# An antibody Fv against an M10 metallopeptidase domain

The target was a peptidase M10 metallopeptidase domain-containing protein from the Parcubacteria group, and the sequence used may represent just one domain of it. The site combined a loop with an arginine-bearing helical surface. Every structure and outcome here is a model's prediction, and none has been checked at the bench.

Target sequence: MRWGGSTRYSTQWNAGISTWNALGRISIAPDTIWTYEDLRVSDVSIPDSGWSGRYRNSVGADTLQLNIFYMNRVTSARKQNIITHELGHALGLAHSISGNIMYASPITQTSLGTQDVSDYNYLWGI

Starting heavy and light variable domains: VH: EVKLEESGGGLVQPGGSMKLSCATSGFTFSDTFMDWVRQSPEKGLEWVAEIQTEEYNYATYYAESVKGRFTISRDDSKRRVYLQMNTLRAEDTGIYYCTGLDTDYRTLLYWGQGTLVTVSA VL: DVVMTQTPLSLPVSLGNQASISCRSSQSLLVDGGDNLLHWYLQKPGQSPKLLIYKASNRASGVPDRFSGSGSGTDFTLKISRVEAEDLGVYFCSQTHSAPLTFGSGTKLEIK

A model of the two together, with the target as the first chain:
């Protein structure tokens, strides 16, 4: 998966990428002049949206928006959790159970849970 | 012990100007968003303005009723926040609180004692 | 703007009895990840507001366990299980879901 665009949350963005890349079945890497962008990250400011991060599938490159109104009001660990969660959606994972990054409710967890790894391996196995 | 102490309030005529100041201690000021909230019998508690931290380029936000007339600012070296109020109106009368927003609580956690601003002919 | 409606506006109660205060928002206060950005404050006479409950149900540091918050989305409740004289004052709900931040009109808790 190739990503393009930019975000002010680059530390948490890179940490989220490293977290999924550690599983090793599919690589999340920056776009190049020789590749096609699959995912575009951008920052938005929508002070009544209720969401901090939002993945959307589209016909071209998928989009991942980070809402600075909400992101600026949470801790660094929560920022990383949100980004890692949305990257999981970009990899095709759905919401999961408690103790996993893909859980629907807020947590400060920054590492993958057992179900996150199992779902990833199911989707991206040989 | 967290302390926030507002000063600079008083009586002012409509159309006049006033600058409020807030001295702070006991928390990490440079990591804290600072807000002004006012209170009046007619309108209750009203959020007025917020200034964010250096990390976010000191971004500012204002209530529509004060936009263009009030300016929030901060001095991180002195741990102070300010509210410059211009073109004051009778409806700006109230007690002005200096407040600090905490990112874990996601709300205004620190509050000063308030300073009274009276806008009257 | 999100409108915050508190009921009742005045609440007389006998010491030792339960008190219950309602707050309703004009739109959902739920953010992604499941937090409800609804908070409760107490303003005692001659003092500034002080945080009691954050994110609907979490007690702030030093708040007695007789205070509890509940609710989700648009309907929220603050309960005081056994009212004490030190609990007198005006209770405000507030939201940090949307800008501008907004407050309820307050509920005055009084001893009858």
């Amino acid at each position: 998966m190739r990503w393009g665009g930019s975000t002010r949350y680059s530390t948490q963005w890179n940490a989220g990428i490293s977290t999924w890349n550690a599983l090793g079945r599919i690589s999340i890497a920056p776009d190049t002049i020789w590749t096609y962008e699959d995912l575009r990250v951008s920052d938005v400011s929508i002070p009544d949206s209720g969401w901090s991060g939002r993945y959307r599938n589209s016909v071209g490159a998928d989009t991942l928006q980070l809402n600075i109104f909400y992101m600026n009001r949470v801790t660094s660990a929560r920022k990383q959790n949100i980004i890692t969660h949305e990257l999981g959606h970009a990899l095709g994972l759905a919401h999961s159970i408690s103790g996993n990054i893909m859980y629907a409710s807020p947590i400060t967890q920054t590492s993958l849970g057992t179900q996150d790894v199992s779902d990833y391996n199911y989707l991206w196995g040989i | 012990e967290v302390k926030l102490e507002e000063s600079g309030g008083g009586l002012v005529q409509p159309g006049g100007s006033m600058k409020l100041s807030c001295a702070t201690s006991g928390f990490t000021f440079s990591d804290t968003f600072m807000d002004w909230v006012r209170q009046s019998p007619e309108k209750g508690l009203e959020w007025v303005a917020e200034i964010q931290t250096e990390e976010y380029n000191y971004a500012t936000y204002y209530a529509e009723s004060v936009k263009g007339r009030f300016t929030i600012s901060r001095d991180d070296s002195k741990r102070r926040v300010y509210l410059q109020m211009n073109t004051l109106r009778a409806e700006d009368t109230g007690i002005y609180y200096c407040t600090g927003l905490d990112t874990d609580y996601r709300t205004l956690l620190y509050w000063g004692q308030g300073t009274l601003v009276t806008v009257s002919a | 703007d999100v409108v915050m409606t508190q009921t009742p506006l005045s609440l007389p109660v006998s010491l030792g009895n339960q008190a219950s205060i309602s707050c309703r928002s004009s739109q959902s206060l739920l953010v992604d990840g499941g937090d409800n950005l609804l908070h409760w404050y107490l303003q005692k006479p001659g003092q500034s507001p002080k945080l009691l409950i954050y994110k609907a149900s979490n007690r702030a540091s030093g708040v007695p366990d007789r205070f509890s918050g509940s609710g989700s989305g648009t309907d929220f409740t603050l309960k005081i299980s056994r009212v004490e004289a030190e609990d007198l004052g005006v209770y405000f709900c507030s939201q940090t879901h949307s800008a501008p931040l907004t407050f309820g009109s307050g509920t005055k808790l009084e001893i009858k």

Residues are numbered sequentially along each chain, not by an antibody convention. At the outset, the heavy chain lay over the target's Asn72, Arg73 and Val74, with a salt bridge from heavy Glu50 to Arg73. The light chain followed the target loop from Pro47 to Gly53 and reached Phe69, Tyr70 and Arg78. Each candidate was built on, and compared with, the best design so far, called the template.

## Around the target's Asn72 and Arg73

The first candidate put glycine in place of heavy Phe33 and isoleucine in place of light Leu30, and it ranked lower. Phe33 had rested against the target's Asn72, whereas Leu30 only grazed Gly50. The new complex could not be modelled reliably. Losing the aromatic ring was a plausible cause, although the substitutions were not separated.

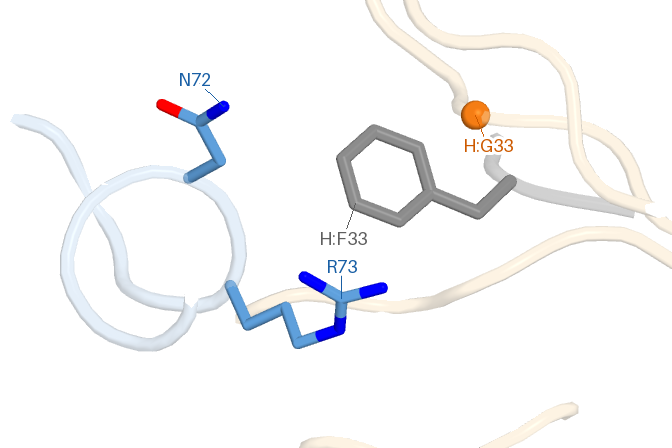
Glycine in place of heavy Phe33 near the target's Asn72 and Arg73, with the old side chain in gray, the new in orange and target residues in blue. In every panel, a dashed line is a polar contact in that particular model; the discussion ignores those that don't recur across predictions.

With glutamate in place of heavy Thr103 and leucine in place of light His97, predicted binding was reduced. Thr103 had lain against the target's Arg73 and Val74. His97 had touched Asp48 and Gly50 while its backbone hydrogen-bonded to Tyr70. No dependable pose emerged to show which change mattered.

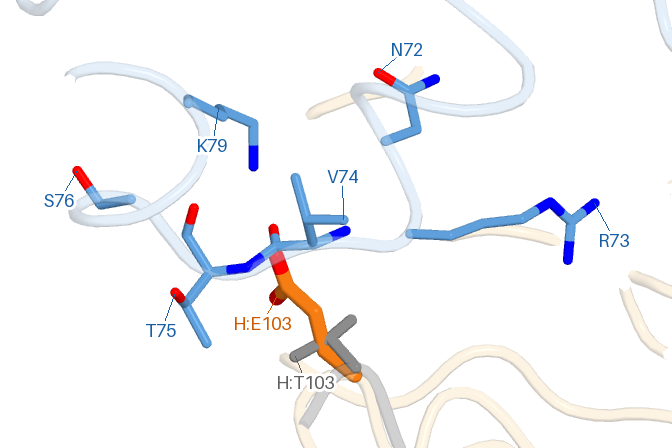
Glutamate in place of heavy Thr103, laid onto the template's pose, beside the target's Arg73, Val74 and Thr75.

Threonine in place of heavy Tyr56, together with asparagine in place of light Ser98, made the modelled interface deteriorate. Tyr56 had leaned on the target's Asn72 and hydrogen-bonded to Lys79, and Ser98 had sat against Asp48. Threonine keeps a hydroxyl but probably lacked the reach, though the pose was too uncertain to confirm this.

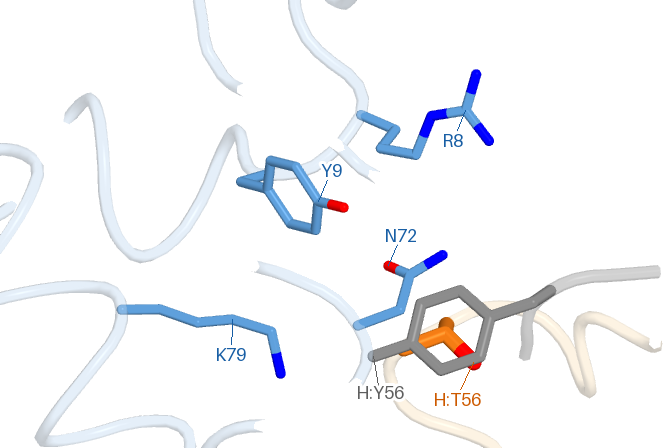
Threonine in place of heavy Tyr56, with the target's Arg8, Asn72 and Lys79.

Arginine in place of heavy Leu101, on its own, ranked lower. The leucine had only brushed the target's Arg73, so there was little contact to lose. The model could not place the candidate with confidence, but repulsion between neighbouring arginines seemed a likely explanation. The starting design remained the template.

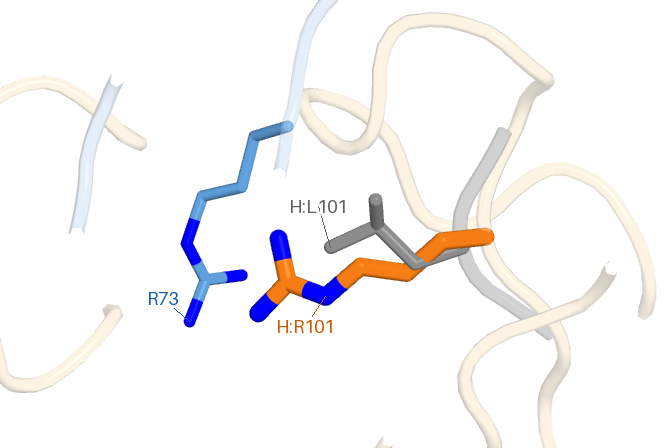
Arginine in place of heavy Leu101, laid onto the template's pose, next to the target's Arg73.

## The target's Pro47 and Asp48

Lysine in place of light Gln27 improved predicted binding. The glutamine, in CDR-L1, had scarcely reached the target's Asp48, whereas lysine hydrogen-bonded to its backbone. The longer side chain apparently closed the gap, and its positive charge may have suited this acidic spot. This candidate became the template.

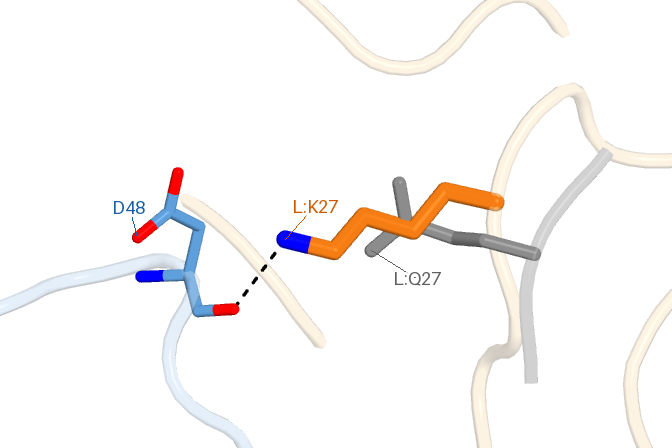
Lysine in place of light Gln27, beside the target's Asp48.

Combining arginine in place of heavy Leu101 with glutamine in place of light Ala99 was expected to reduce affinity. Ala99 had fitted against the target's Phe69 and shared a main-chain hydrogen bond with Pro47. Glutamine might have crowded that spot, but no reliable pose was found, and the arginine had already been unfavourable alone.

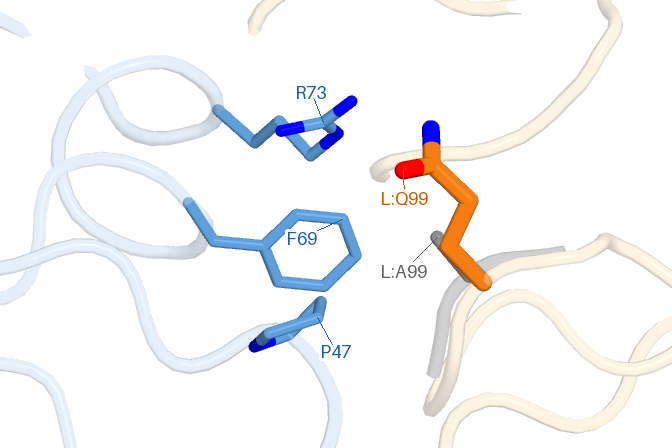
Glutamine in place of light Ala99, among the target's Pro47, Phe69 and Arg73.

Asparagine in place of light Ser98, now by itself, ranked far lower. The serine had nestled against the target's Asp48, and with asparagine the whole binding mode became uncertain. This suggested that CDR-L3 had little room here even for a modestly larger polar group.

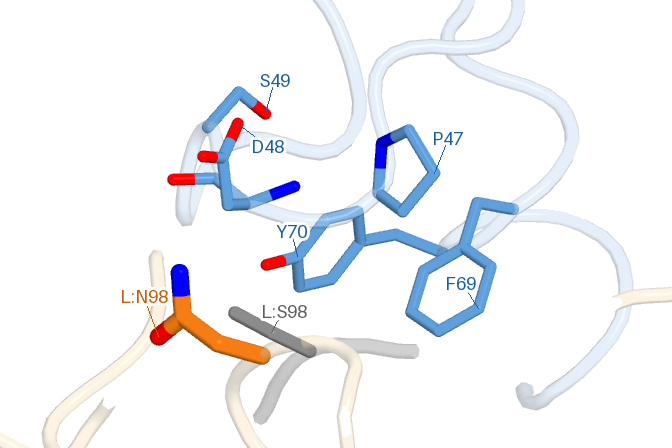
Asparagine in place of light Ser98, near the target's Pro47, Asp48 and Tyr70.

## The target's Arg73 and the edges of the site

With glutamate in place of heavy Thr103 and isoleucine in place of light Gly34, the modelled interface improved greatly. In the template, Thr103 touched only the target's Arg73; glutamate stretched along Arg73, Val74 and Thr75, though without a salt bridge. Gly34 had made no lasting contact, while isoleucine laid a hydrophobic side chain on Ser105 and Pro106. Heavy Tyr56 also settled against Arg8, and heavy Leu101 against Arg73.

The broader footprint probably explained the gain, but neither substitution could claim it alone. Both were carried forward, and glutamate's presence here cast suspicion on its earlier partner, leucine at light 97.

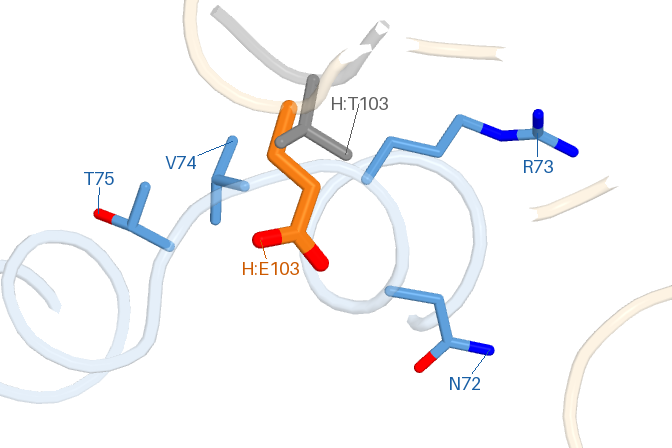
Glutamate in place of heavy Thr103, alongside the target's Arg73, Val74 and Thr75.

Aspartate in place of both heavy Asn57 and heavy Leu101 was expected to enhance affinity. Asn57 had no persistent partner, but Asp57 formed a salt bridge with the target's Arg8. Asp101 exchanged leucine's packing on Arg73 for another salt bridge. Their separate contributions were unknown, although the contrast with arginine at 101 pointed to charge complementarity. Both joined the template.

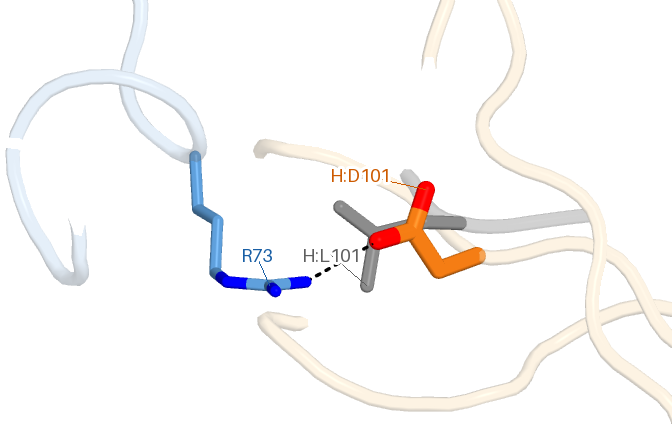
Aspartate in place of heavy Leu101, facing the target's Arg73.

Histidine in place of heavy Phe33, with glutamine in place of light Gly33, left predicted binding essentially unchanged. Histidine traded packing on the target's Asn72 and Arg73 for a hydrogen bond to the Asn72 backbone, perhaps an even exchange. Glutamine merely skimmed Ala104 and Ser105, much as glycine had skimmed Ser105. Light Asp32 gained a salt bridge to Arg78, yet the template stayed as it was.

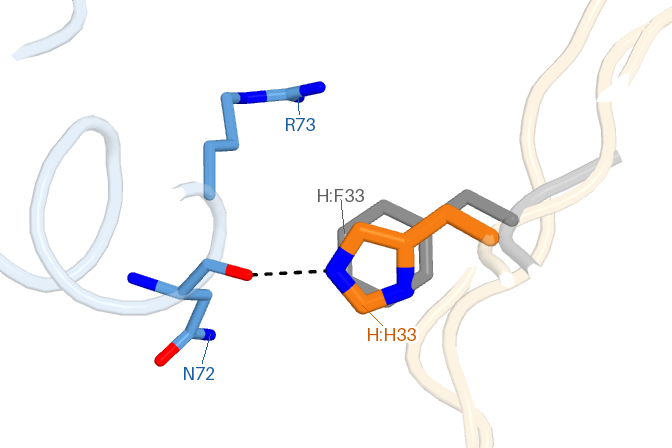
Histidine in place of heavy Phe33, by the target's Asn72 and Arg73.

## Light CDR loops along the target's Gly50 to Ser52

Methionine in place of both light Asp32 and light His97 sharply reduced predicted binding. Asp32 had hydrogen-bonded main chain to main chain with the target's Gly50, bonded to the side chain and backbone of Ser52, and packed against Trp51, Ser52 and Pro106. His97 had engaged Asp48 and Tyr70. No trustworthy pose remained, perhaps because methionine could not reproduce the carboxylate's hydrogen bonds, though either substitution could have contributed.

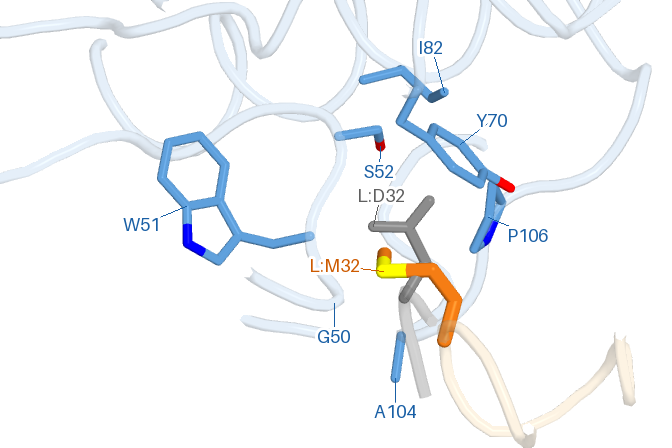
Methionine in place of light Asp32, with the target's Gly50, Trp51, Ser52 and Pro106.

A candidate with serine in place of heavy Tyr56 and leucine in place of light Asp32 ranked much lower. Serine gave up the ring that lay on the target's Arg8 and Asn72 and carried a hydroxyl to Lys79. Leucine is close to aspartate in shape, but its side chain cannot hydrogen-bond to Ser52. The pose was again unresolved, and the loss could not be divided between them.

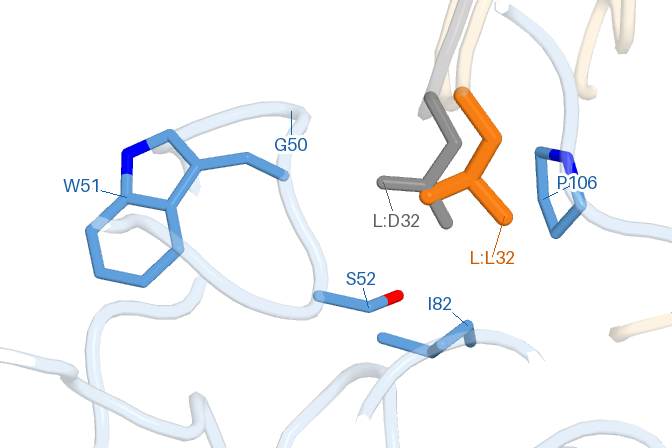
Leucine in place of light Asp32, near the target's Gly50, Trp51 and Ser52.

The modelled interface deteriorated with aspartate in place of light Gly33 and lysine in place of light His97. Position 33 still just grazed the target's Ser105. Lysine kept the main-chain bond to Tyr70 and replaced packing on Asp48 with a hydrogen bond to its backbone, while light Ser98 switched from packing to hydrogen bonding with Asp48. However, light Lys27 lost its bond to Asp48, and light Ala99 its bond to Pro47. The new lysine may have disturbed an existing network.

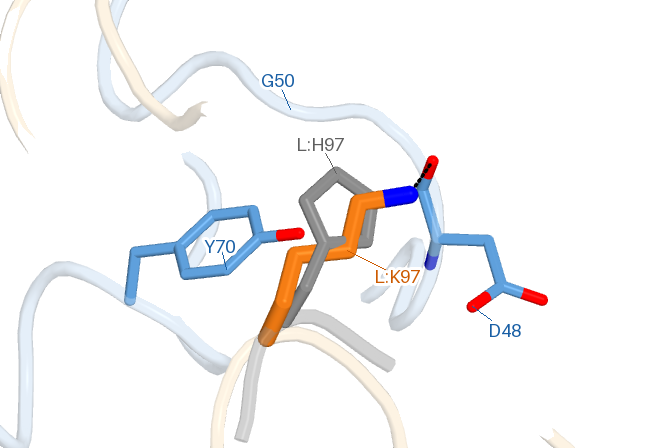
Lysine in place of light His97, among the target's Asp48, Gly50 and Tyr70.

Histidine in place of light Gly33 made no appreciable difference to predicted binding. It only brushed the target's Ala104 and Ser105, adding little to glycine's faint contact, and was not kept.

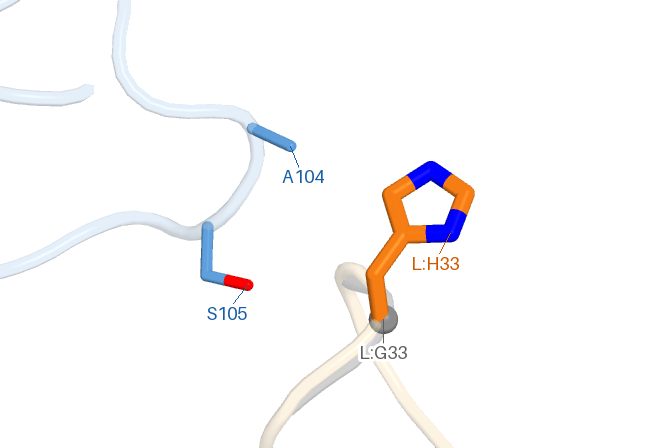
Histidine in place of light Gly33, near the target's Ala104 and Ser105.

## The interface as a whole

The best design carried heavy Asp57, Asp101 and Glu103 with light Lys27 and Ile34. It ranked far above the start, and its interface was predicted with confidence.

Final sequences: VH: EVKLEESGGGLVQPGGSMKLSCATSGFTFSDTFMDWVRQSPEKGLEWVAEIQTEEYDYATYYAESVKGRFTISRDDSKRRVYLQMNTLRAEDTGIYYCTGDDEDYRTLLYWGQGTLVTVSA VL: DVVMTQTPLSLPVSLGNQASISCRSSKSLLVDGIDNLLHWYLQKPGQSPKLLIYKASNRASGVPDRFSGSGSGTDFTLKISRVEAEDLGVYFCSQTHSAPLTFGSGTKLEIK

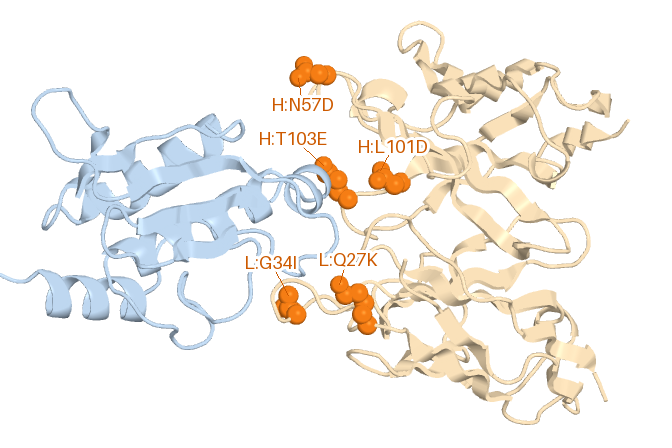
The final complex, with the target in pale blue, the binder in pale orange and side chains that differ from the start as orange spheres.

The predictions favoured acidic partners for the target's arginines: heavy Glu50 and Asp101 for Arg73, heavy Asp57 for Arg8, and light Asp35 for Arg78. They also favoured rings at heavy 33 and 56 around Asn72, and the pairing of heavy Glu103 along Arg73 to Thr75 with hydrophobic light Ile34 on Ser105 and Pro106.

Along the target loop from Pro47 to Ser52, the models preferred light-chain hydrogen bonding and a close fit, with lysine at 27, aspartate at 32, histidine at 97 and small residues at 98 and 99. Light 33 appeared tolerant but offered little. The clearest things to avoid were arginine at heavy 101 and asparagine at light 98. Hydrophobic residues at light 32, replacements for light His97 and small residues at heavy 33 or 56 also looked unfavourable, though they were seen only in paired substitutions.